User: The target is the N-terminal part of L-threonine dehydrogenase (authentic frameshift) from Bacilli.

Target sequence: MHKVMVTGCLGQIGSELVTQLRAQNGVDSVIATDIRRPDHNETVESGPFEVLDVTDYDRMLKIATDYQVDTLIHLAALLSAVAEERP

Starting nanobody, numbered sequentially like the target: QVQLQESGGGLVQPGGSLRLSCAASGDGFDEYSMGWYRQAPGHQRELVAVKISDDLTYYTESVKGRFTISRDNARKMVYLQMNSLKPEDTAVYYCNAQNLVIRLDNLKGDDYWGQGTQVTVSS

The two are predicted to dock like this:
Amino acid sequence: MHKVMVTGCLGQIGSELVTQLRAQNGVDSVIATDIRRPDHNETVESGPFEVLDVTDYDRMLKIATDYQVDTLIHLAALLSAVAEERP
Amino acid sequence: QVQLQESGGGLVQPGGSLRLSCAASGDGFDEYSMGWYRQAPGHQRELVAVKISDDLTYYTESVKGRFTISRDNARKMVYLQMNSLKPEDTAVYYCNAQNLVIRLDNLKGDDYWGQGTQVTVSS
């Protein structure tokens, strides 16, 4: 079972994807990340979550190592205003 | 590097249907998540639909139930079937290829865009 890190997990796409992946592959198979941590959010509370600015490469690598992640689903590039963040 | 060319746009009455096509050429088509975006005059480009992986597809709320994205990897084609079209759907539609699912042992991060095809929904 591969572990995945999802960036931008609090957006519309990210929340749906994280929910689906956790249901399919287990709660611990997905490390959800977003630059924000809201007080009350099902995605944050349903499984592993880390605050991550995707430009902070050292922190991204540390999260990937700590959780043994092999795959990134980079949804931070898919904002509702889609032209404002580049991969 | 991949090049993308959209086709199938045009003028259609409200309630009508169109099927957009996106032909890809070049290398690596199978590695990309494929999507459709649209831009109306005076607005930012917005996501319409993206096939993130074989099992993961997302549609923006305003098109759910009306639009269907599909891809044919053998022919390097991506389609957007648009039904029950509304004047609000009037825009230039762009095909997009991105590395959204990235293996950490083989990092890639570019995106590619087509030139766009105009869809106009008007009486």

All structures and binding effects here are computed, not measured.

Binder L100 makes a backbone hydrogen bond with target H74 and packs against L78, while binder R103 grazes target H2 and D70. Should L100Y+R103F go into affinity maturation?

Expert: No; it is predicted to undermine binding severely. No reliable complex emerges. The aromatic rings may fit poorly, but neither substitution can be blamed alone.

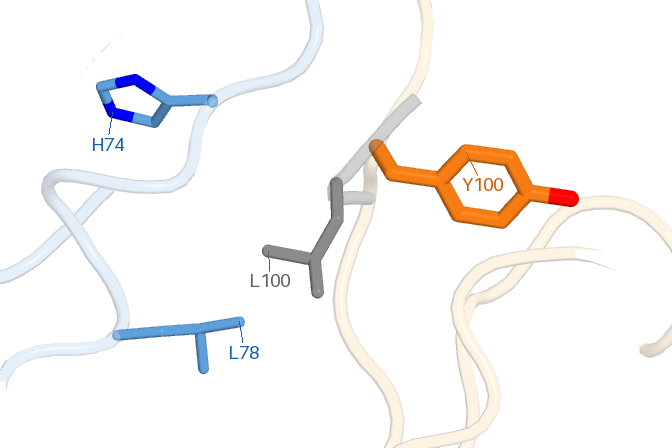
L100Y overlaid on the parent's pose near target H74 and L78, with the old side chain gray, the new orange and target residues blue. Throughout, dashed lines are the polar contacts of just the one model drawn; only those that persist from model to model count as bonds in the text.

User: In CDR2, D54 and T57 make no lasting contact, while Y58 hydrogen-bonds to target Q12 and rests on I13 and E16. Is D54E+T57I+Y58F predicted to be the better binder?

Expert: No, predicted comparable, so the parent stays. F58 lies against target Q12 and I13 without the hydrogen bond, suggesting that the hydroxyl is dispensable.

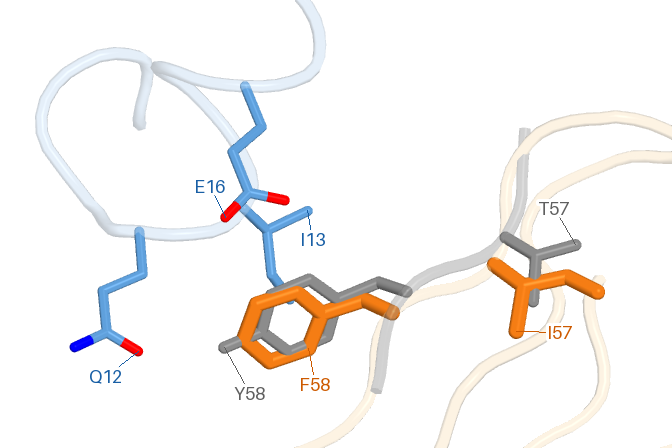
Y58F and T57I with target Q12, I13 and E16.

User: Binder L56 contacts target L17 and L21, and binder Q98 skims target A77 and L78. Could changing both along with Y58, as L56Q+Y58H+Q98I, weaken the interaction?

Expert: Yes, it is predicted to weaken it greatly, leaving no dependable pose. Polar glutamine facing two target leucines is a plausible cause, though it is not isolated.

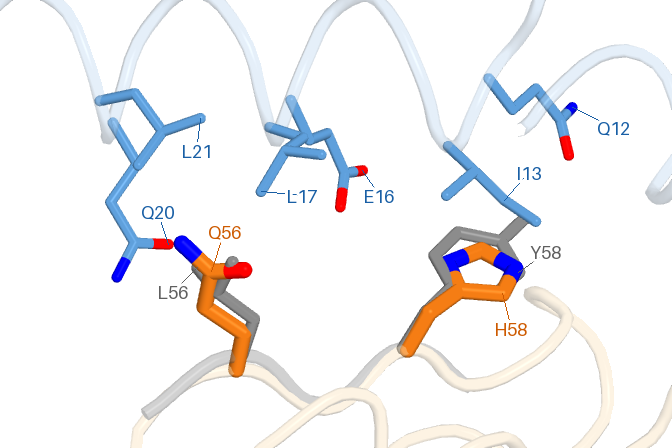
Y58H and L56Q overlaid on the parent's pose near target Q12, I13, E16, L17 and L21.

User: Which direction does binding move with L56F, replacing that same leucine beside target L17 and L21?

Expert: Upward, in the prediction, and this becomes the parent. F56 lies across target E16, L17 and Q20, where its broad ring probably covers the helix better.

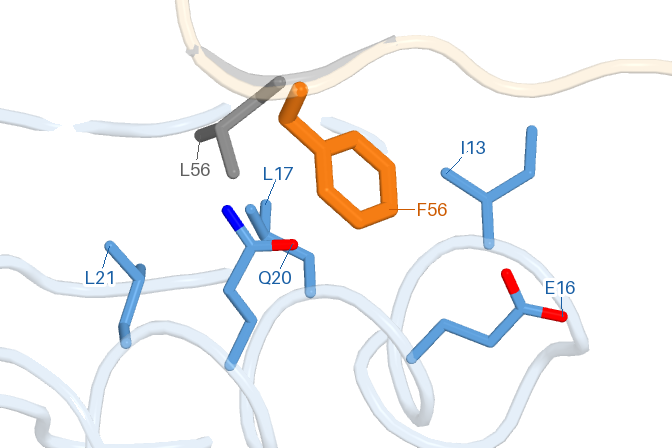
L56F with target E16, L17, Q20 and L21.

User: Binder R103 only brushes target D70. Would R103G help or hurt?

Expert: It is predicted to hurt. G103 still brushes D70, but binder L104 loses its packing and backbone hydrogen bond there, while gaining target A64. Glycine's flexibility may loosen this stretch of CDR3.

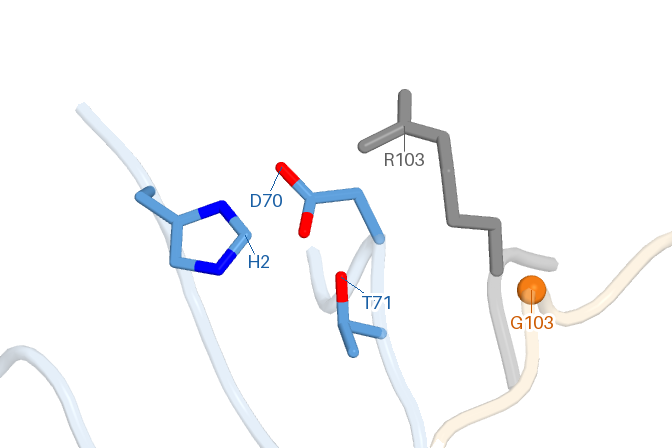
R103G with target H2, D70 and T71.

User: Binder I102 packs against target L72 and pairs with its backbone. Does I102F retain less affinity than the parent?

Expert: Yes, it is predicted to retain less. F102 keeps both interactions and adds target H74, so the contacts don't explain the loss. A rigid ring may sit awkwardly against this strand.

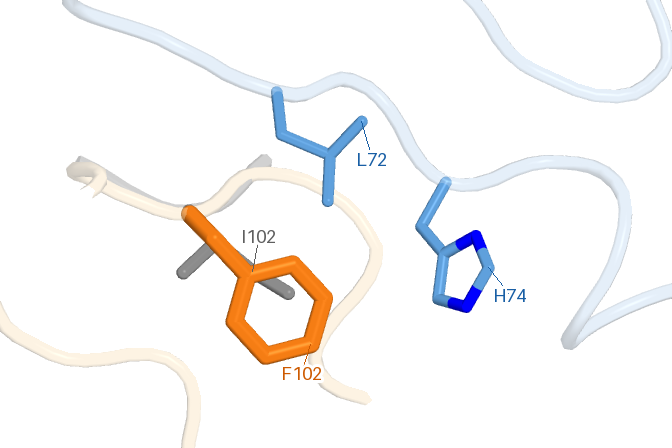
I102F with target L72 and H74.

User: Binder L100 and I102 pair with the backbone of target H74 and L72, and pack against L78 and L72, respectively. Should L100V+I102M go into affinity maturation?

Expert: Yes; it is predicted to boost binding and becomes the parent. Those contacts persist, M102 adds target H74, and binder L104 reaches target L72. Valine's preference for strands or methionine's flexibility could be responsible.

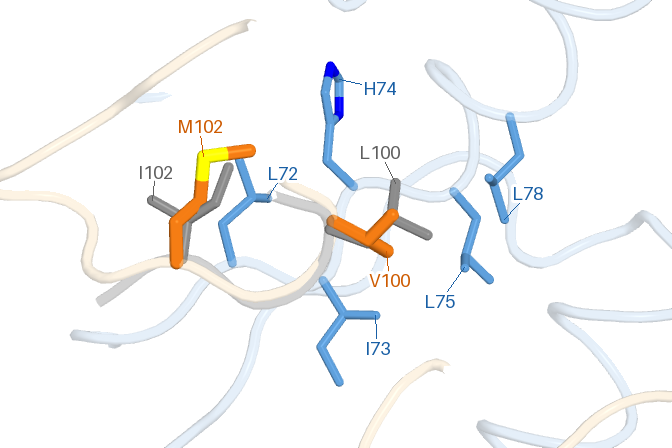
L100V and I102M with target L72, H74 and L78.

User: Binder R103 now grazes target D70 and T71. Is R103Y predicted to be the better binder?

Expert: No, predicted worse. Y103 makes the same faint contacts. Since glycine also falls short, arginine's positive charge near the acidic target D70 may matter.

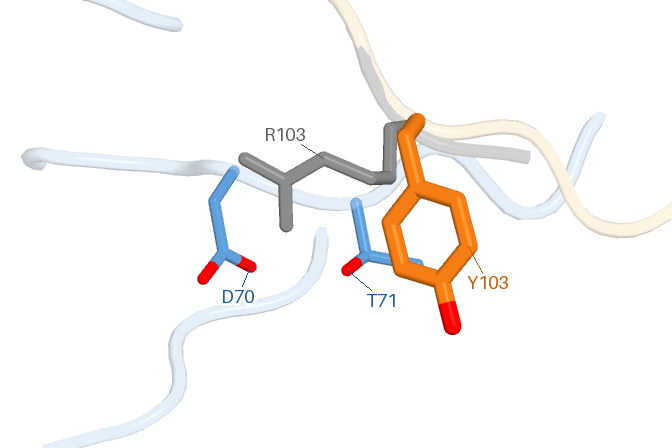
R103Y with target D70 and T71.

User: Binder I52 skims target I73 and L75, binder Y58 contacts target Q12, I13 and E16, and binder M102 meets target L72 and H74. Could I52G+Y58Q+M102L weaken the interaction?

Expert: Yes, a large loss is predicted, with no trustworthy binding pose. Disturbing helix and strand contacts together may be too much.

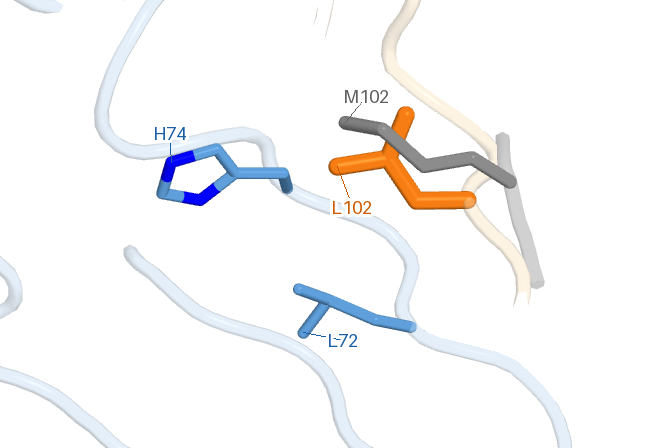
M102L with target L72 and H74.

User: In CDR3, Q98 lightly touches target A77, L78 and A81, N106 has no steady partner, and L107 rests on target Y57. Which direction does binding move with Q98L+N106R+L107Q?

Expert: Sharply downward, by prediction. The candidate cannot be placed with confidence. Losing the hydrophobic L107 is one possible cause among the three substitutions.

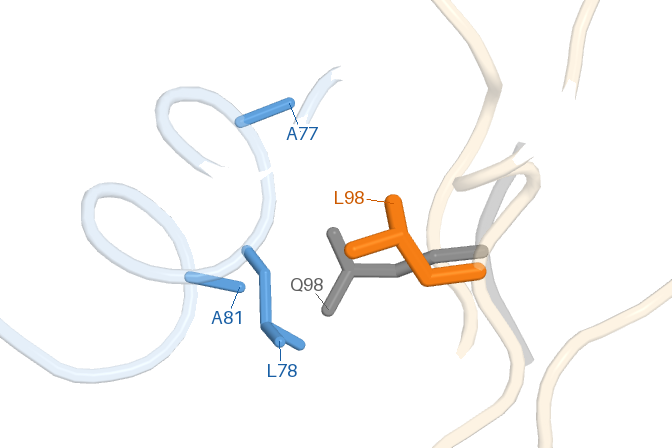
Q98L with target A77, L78 and A81.

User: Binder Y58 sits on target Q12, I13 and E16, and binder L107 on target Y57. Would Y58L+L107A help or hurt?

Expert: It is expected to hurt badly, and no convincing complex forms. Shrinking both side chains may remove support at two separate sites.

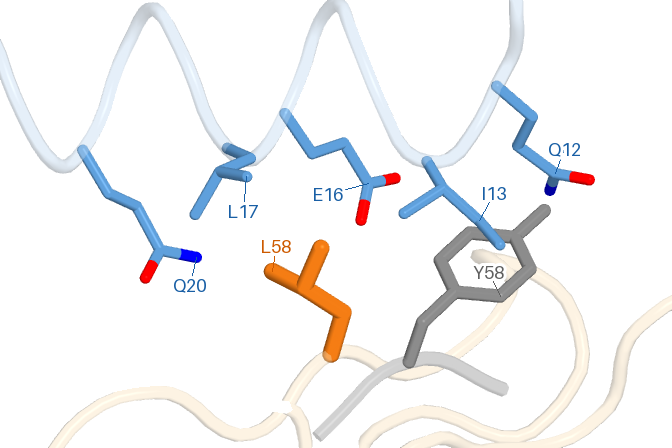
Y58L with target Q12, I13 and E16.

User: Binder V101 packs against target I73. Does V101M retain less affinity than the parent?

Expert: Yes, its predicted affinity is lower, although M101 touches both target T71 and I73. The beta-branched valine may better hold the extended backbone needed for strand pairing.

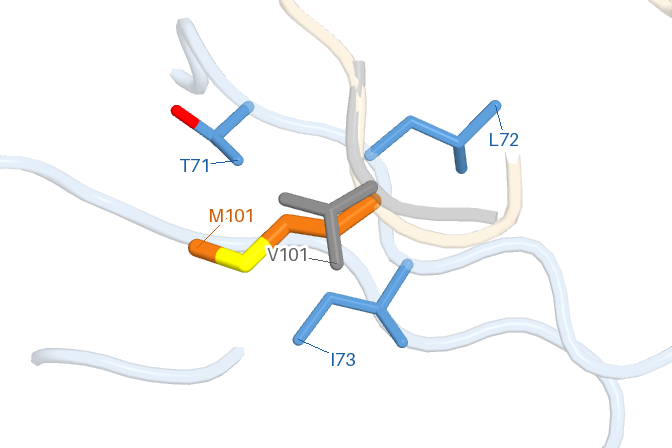
V101M with target T71, L72 and I73.

User: Binder I52 grazes target I73 and L75, while binder F56 and Y58 cover the target helix from Q12 to Q20. Should I52V+F56L+Y58F go into affinity maturation?

Expert: No; it is predicted to undermine binding. V52 skims target L17 and I73, L56 meets target L17, Q20 and L21, and F58 lacks the hydrogen bond to target Q12. Binder D55, V101 and M102 also lose their hold on target Q20, I73 and H74, respectively. Undoing the favorable L56F probably contributes.

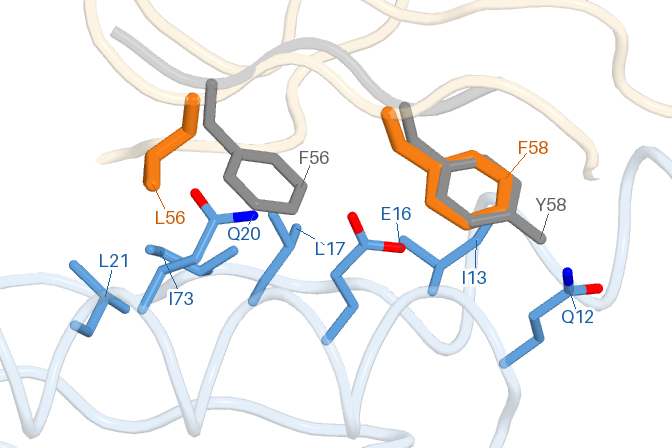
F56L and Y58F with target Q12, I13, E16, L17, Q20 and L21.

User: Binder L104 contacts target V69, D70 and L72, with a backbone hydrogen bond to D70. Is L104I predicted to be the better binder?

Expert: Yes, predicted better, and it becomes the parent. I104 keeps that bond and packs against target A64 and D70, while binder L107 gains target L72. Branching nearer the backbone may seat this end of CDR3 more snugly.

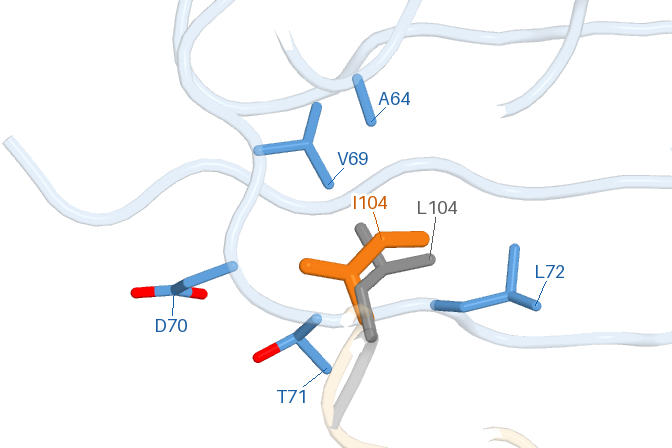
L104I with target A64, V69, D70 and L72.

User: Binder F56 covers target E16, L17 and Q20, and binder M102 pairs with target L72 and leans on H74. Could F56L+M102L weaken the interaction?

Expert: Yes, it is predicted to weaken it greatly. L102 keeps its contacts and adds packing on target L72, but L56 returns to target L17 and L21. Binder D55 loses its hydrogen bond to target Q20, and binder V101 leaves target I73. Both losses accompany the earlier F56L too, suggesting that the ring helps position the binder.

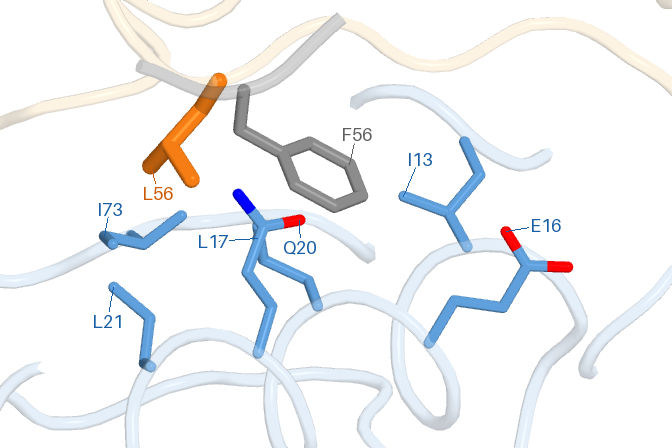
F56L with target E16, L17, Q20, L21 and I73.

User: Binder Y58 contacts target Q12, I13 and E16, while binder M102 and L107 pack against target H74 and L72, respectively. Which direction does binding move with Y58N+M102W+L107P?

Expert: Steeply downward, as modelled. N58 touches target I13 and hydrogen-bonds to E16, W102 contacts target L72 and H74, and P107 only grazes target Y57. Binder E61 also nears the like-charged target E16. Tryptophan's bulk or proline's lost packing may be responsible.

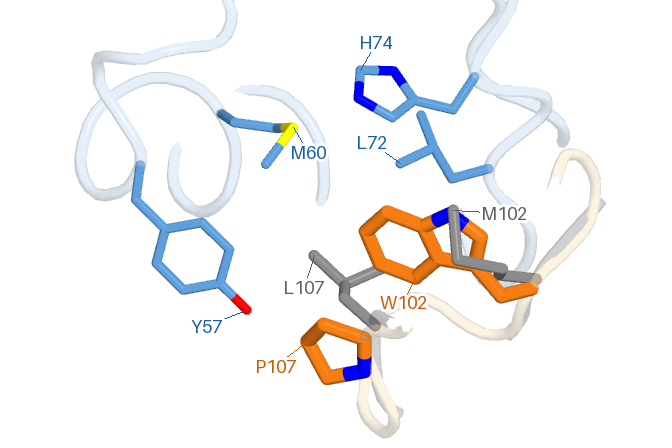
M102W and L107P with target Y57, M60, L72 and H74.

User: Binder V50 brushes target L78, binder Q98 brushes target A77, L78 and A81, and binder Y58 still holds target Q12, I13 and E16. Would V50M+Y58G+Q98K help or hurt?

Expert: It is predicted to help, and becomes the parent. G58 scarcely reaches target I13, but M50 packs against target L78, and K98 against A77 and L78. Binder L47, I52 and F56 gain target L78, L75 and I13, respectively, while binder V100 releases L78. Longer side chains and removal of the ring may allow a closer fit, though no substitution earns the credit alone.

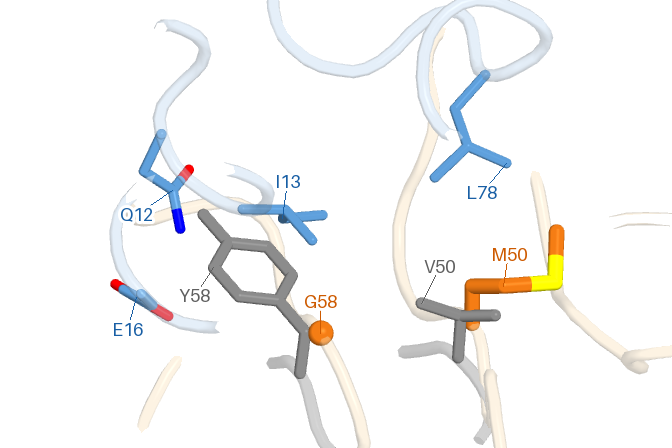
Y58G and V50M with target Q12, I13, E16 and L78.

User: Binder D55 hydrogen-bonds through its backbone to target Q20. Does D55G retain less affinity than the parent?

Expert: No, it is predicted to retain about the same, and the parent stays. G55 makes the same bond, so the side chain appears unnecessary.

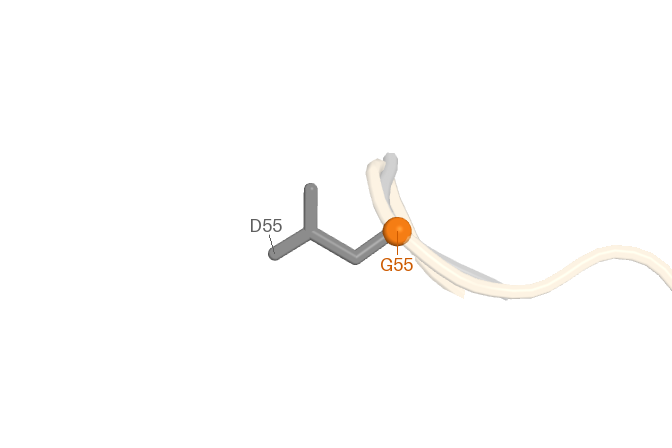
D55G, with no target residue near enough to draw.

User: Binder F56 now spans target I13, E16, L17 and Q20. Should F56Y go into affinity maturation?

Expert: Optional; predicted binding is about unchanged, and F56 stays. Y56 packs against target L17, Q20 and L21 and hydrogen-bonds to Q24, but binder D55 loses its bond to target Q20. Gain and loss may cancel.

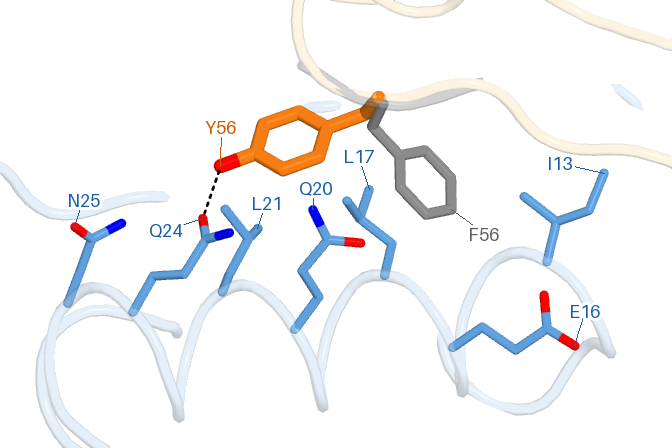
F56Y with target I13, E16, L17, Q20, L21 and Q24.

User: Which candidate is best overall, and what does this target want from a binder?

Expert: V50M+L56F+Y58G+Q98K+L100V+I102M+L104I has a confidently modelled interface and is predicted to bind far better than the start.

Its sequence: QVQLQESGGGLVQPGGSLRLSCAASGDGFDEYSMGWYRQAPGHQRELVAMKISDDFTGYTESVKGRFTISRDNARKMVYLQMNSLKPEDTAVYYCNAKNVVMRIDNLKGDDYWGQGTQVTVSS

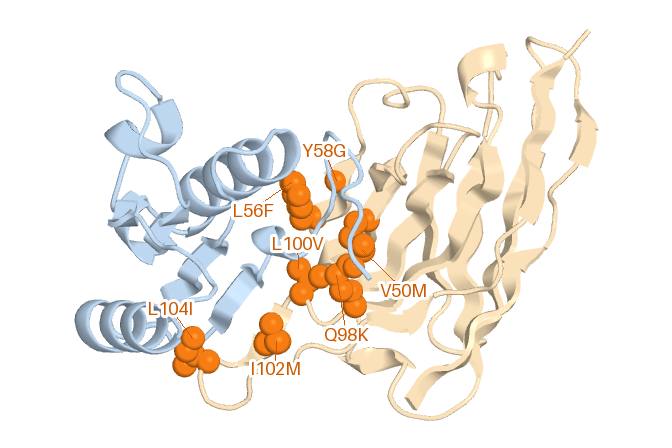
The final complex, with the target pale blue, the binder pale orange and side chains that differ from the start as orange spheres.

The predictions favor a CDR3 that runs along the target's strand, with binder positions 100, 102 and 104 making backbone hydrogen bonds to target H74, L72 and D70. Nonaromatic hydrophobic side chains suit this stretch: V100 together with M102, and beta-branched V101 and I104. R103 is worth keeping despite its sparse contacts.

On the target helix around L17 and Q20, they favor an aromatic ring at binder position 56, either phenylalanine or tyrosine. Around target A77 and L78, they favor the long binder side chains M50 and K98, introduced together with G58.

They argue against leucine at binder position 56, methionine at 101, phenylalanine at 102, and glycine or tyrosine at 103. Replacing binder L107 also looks risky, although that evidence comes only from combined substitutions.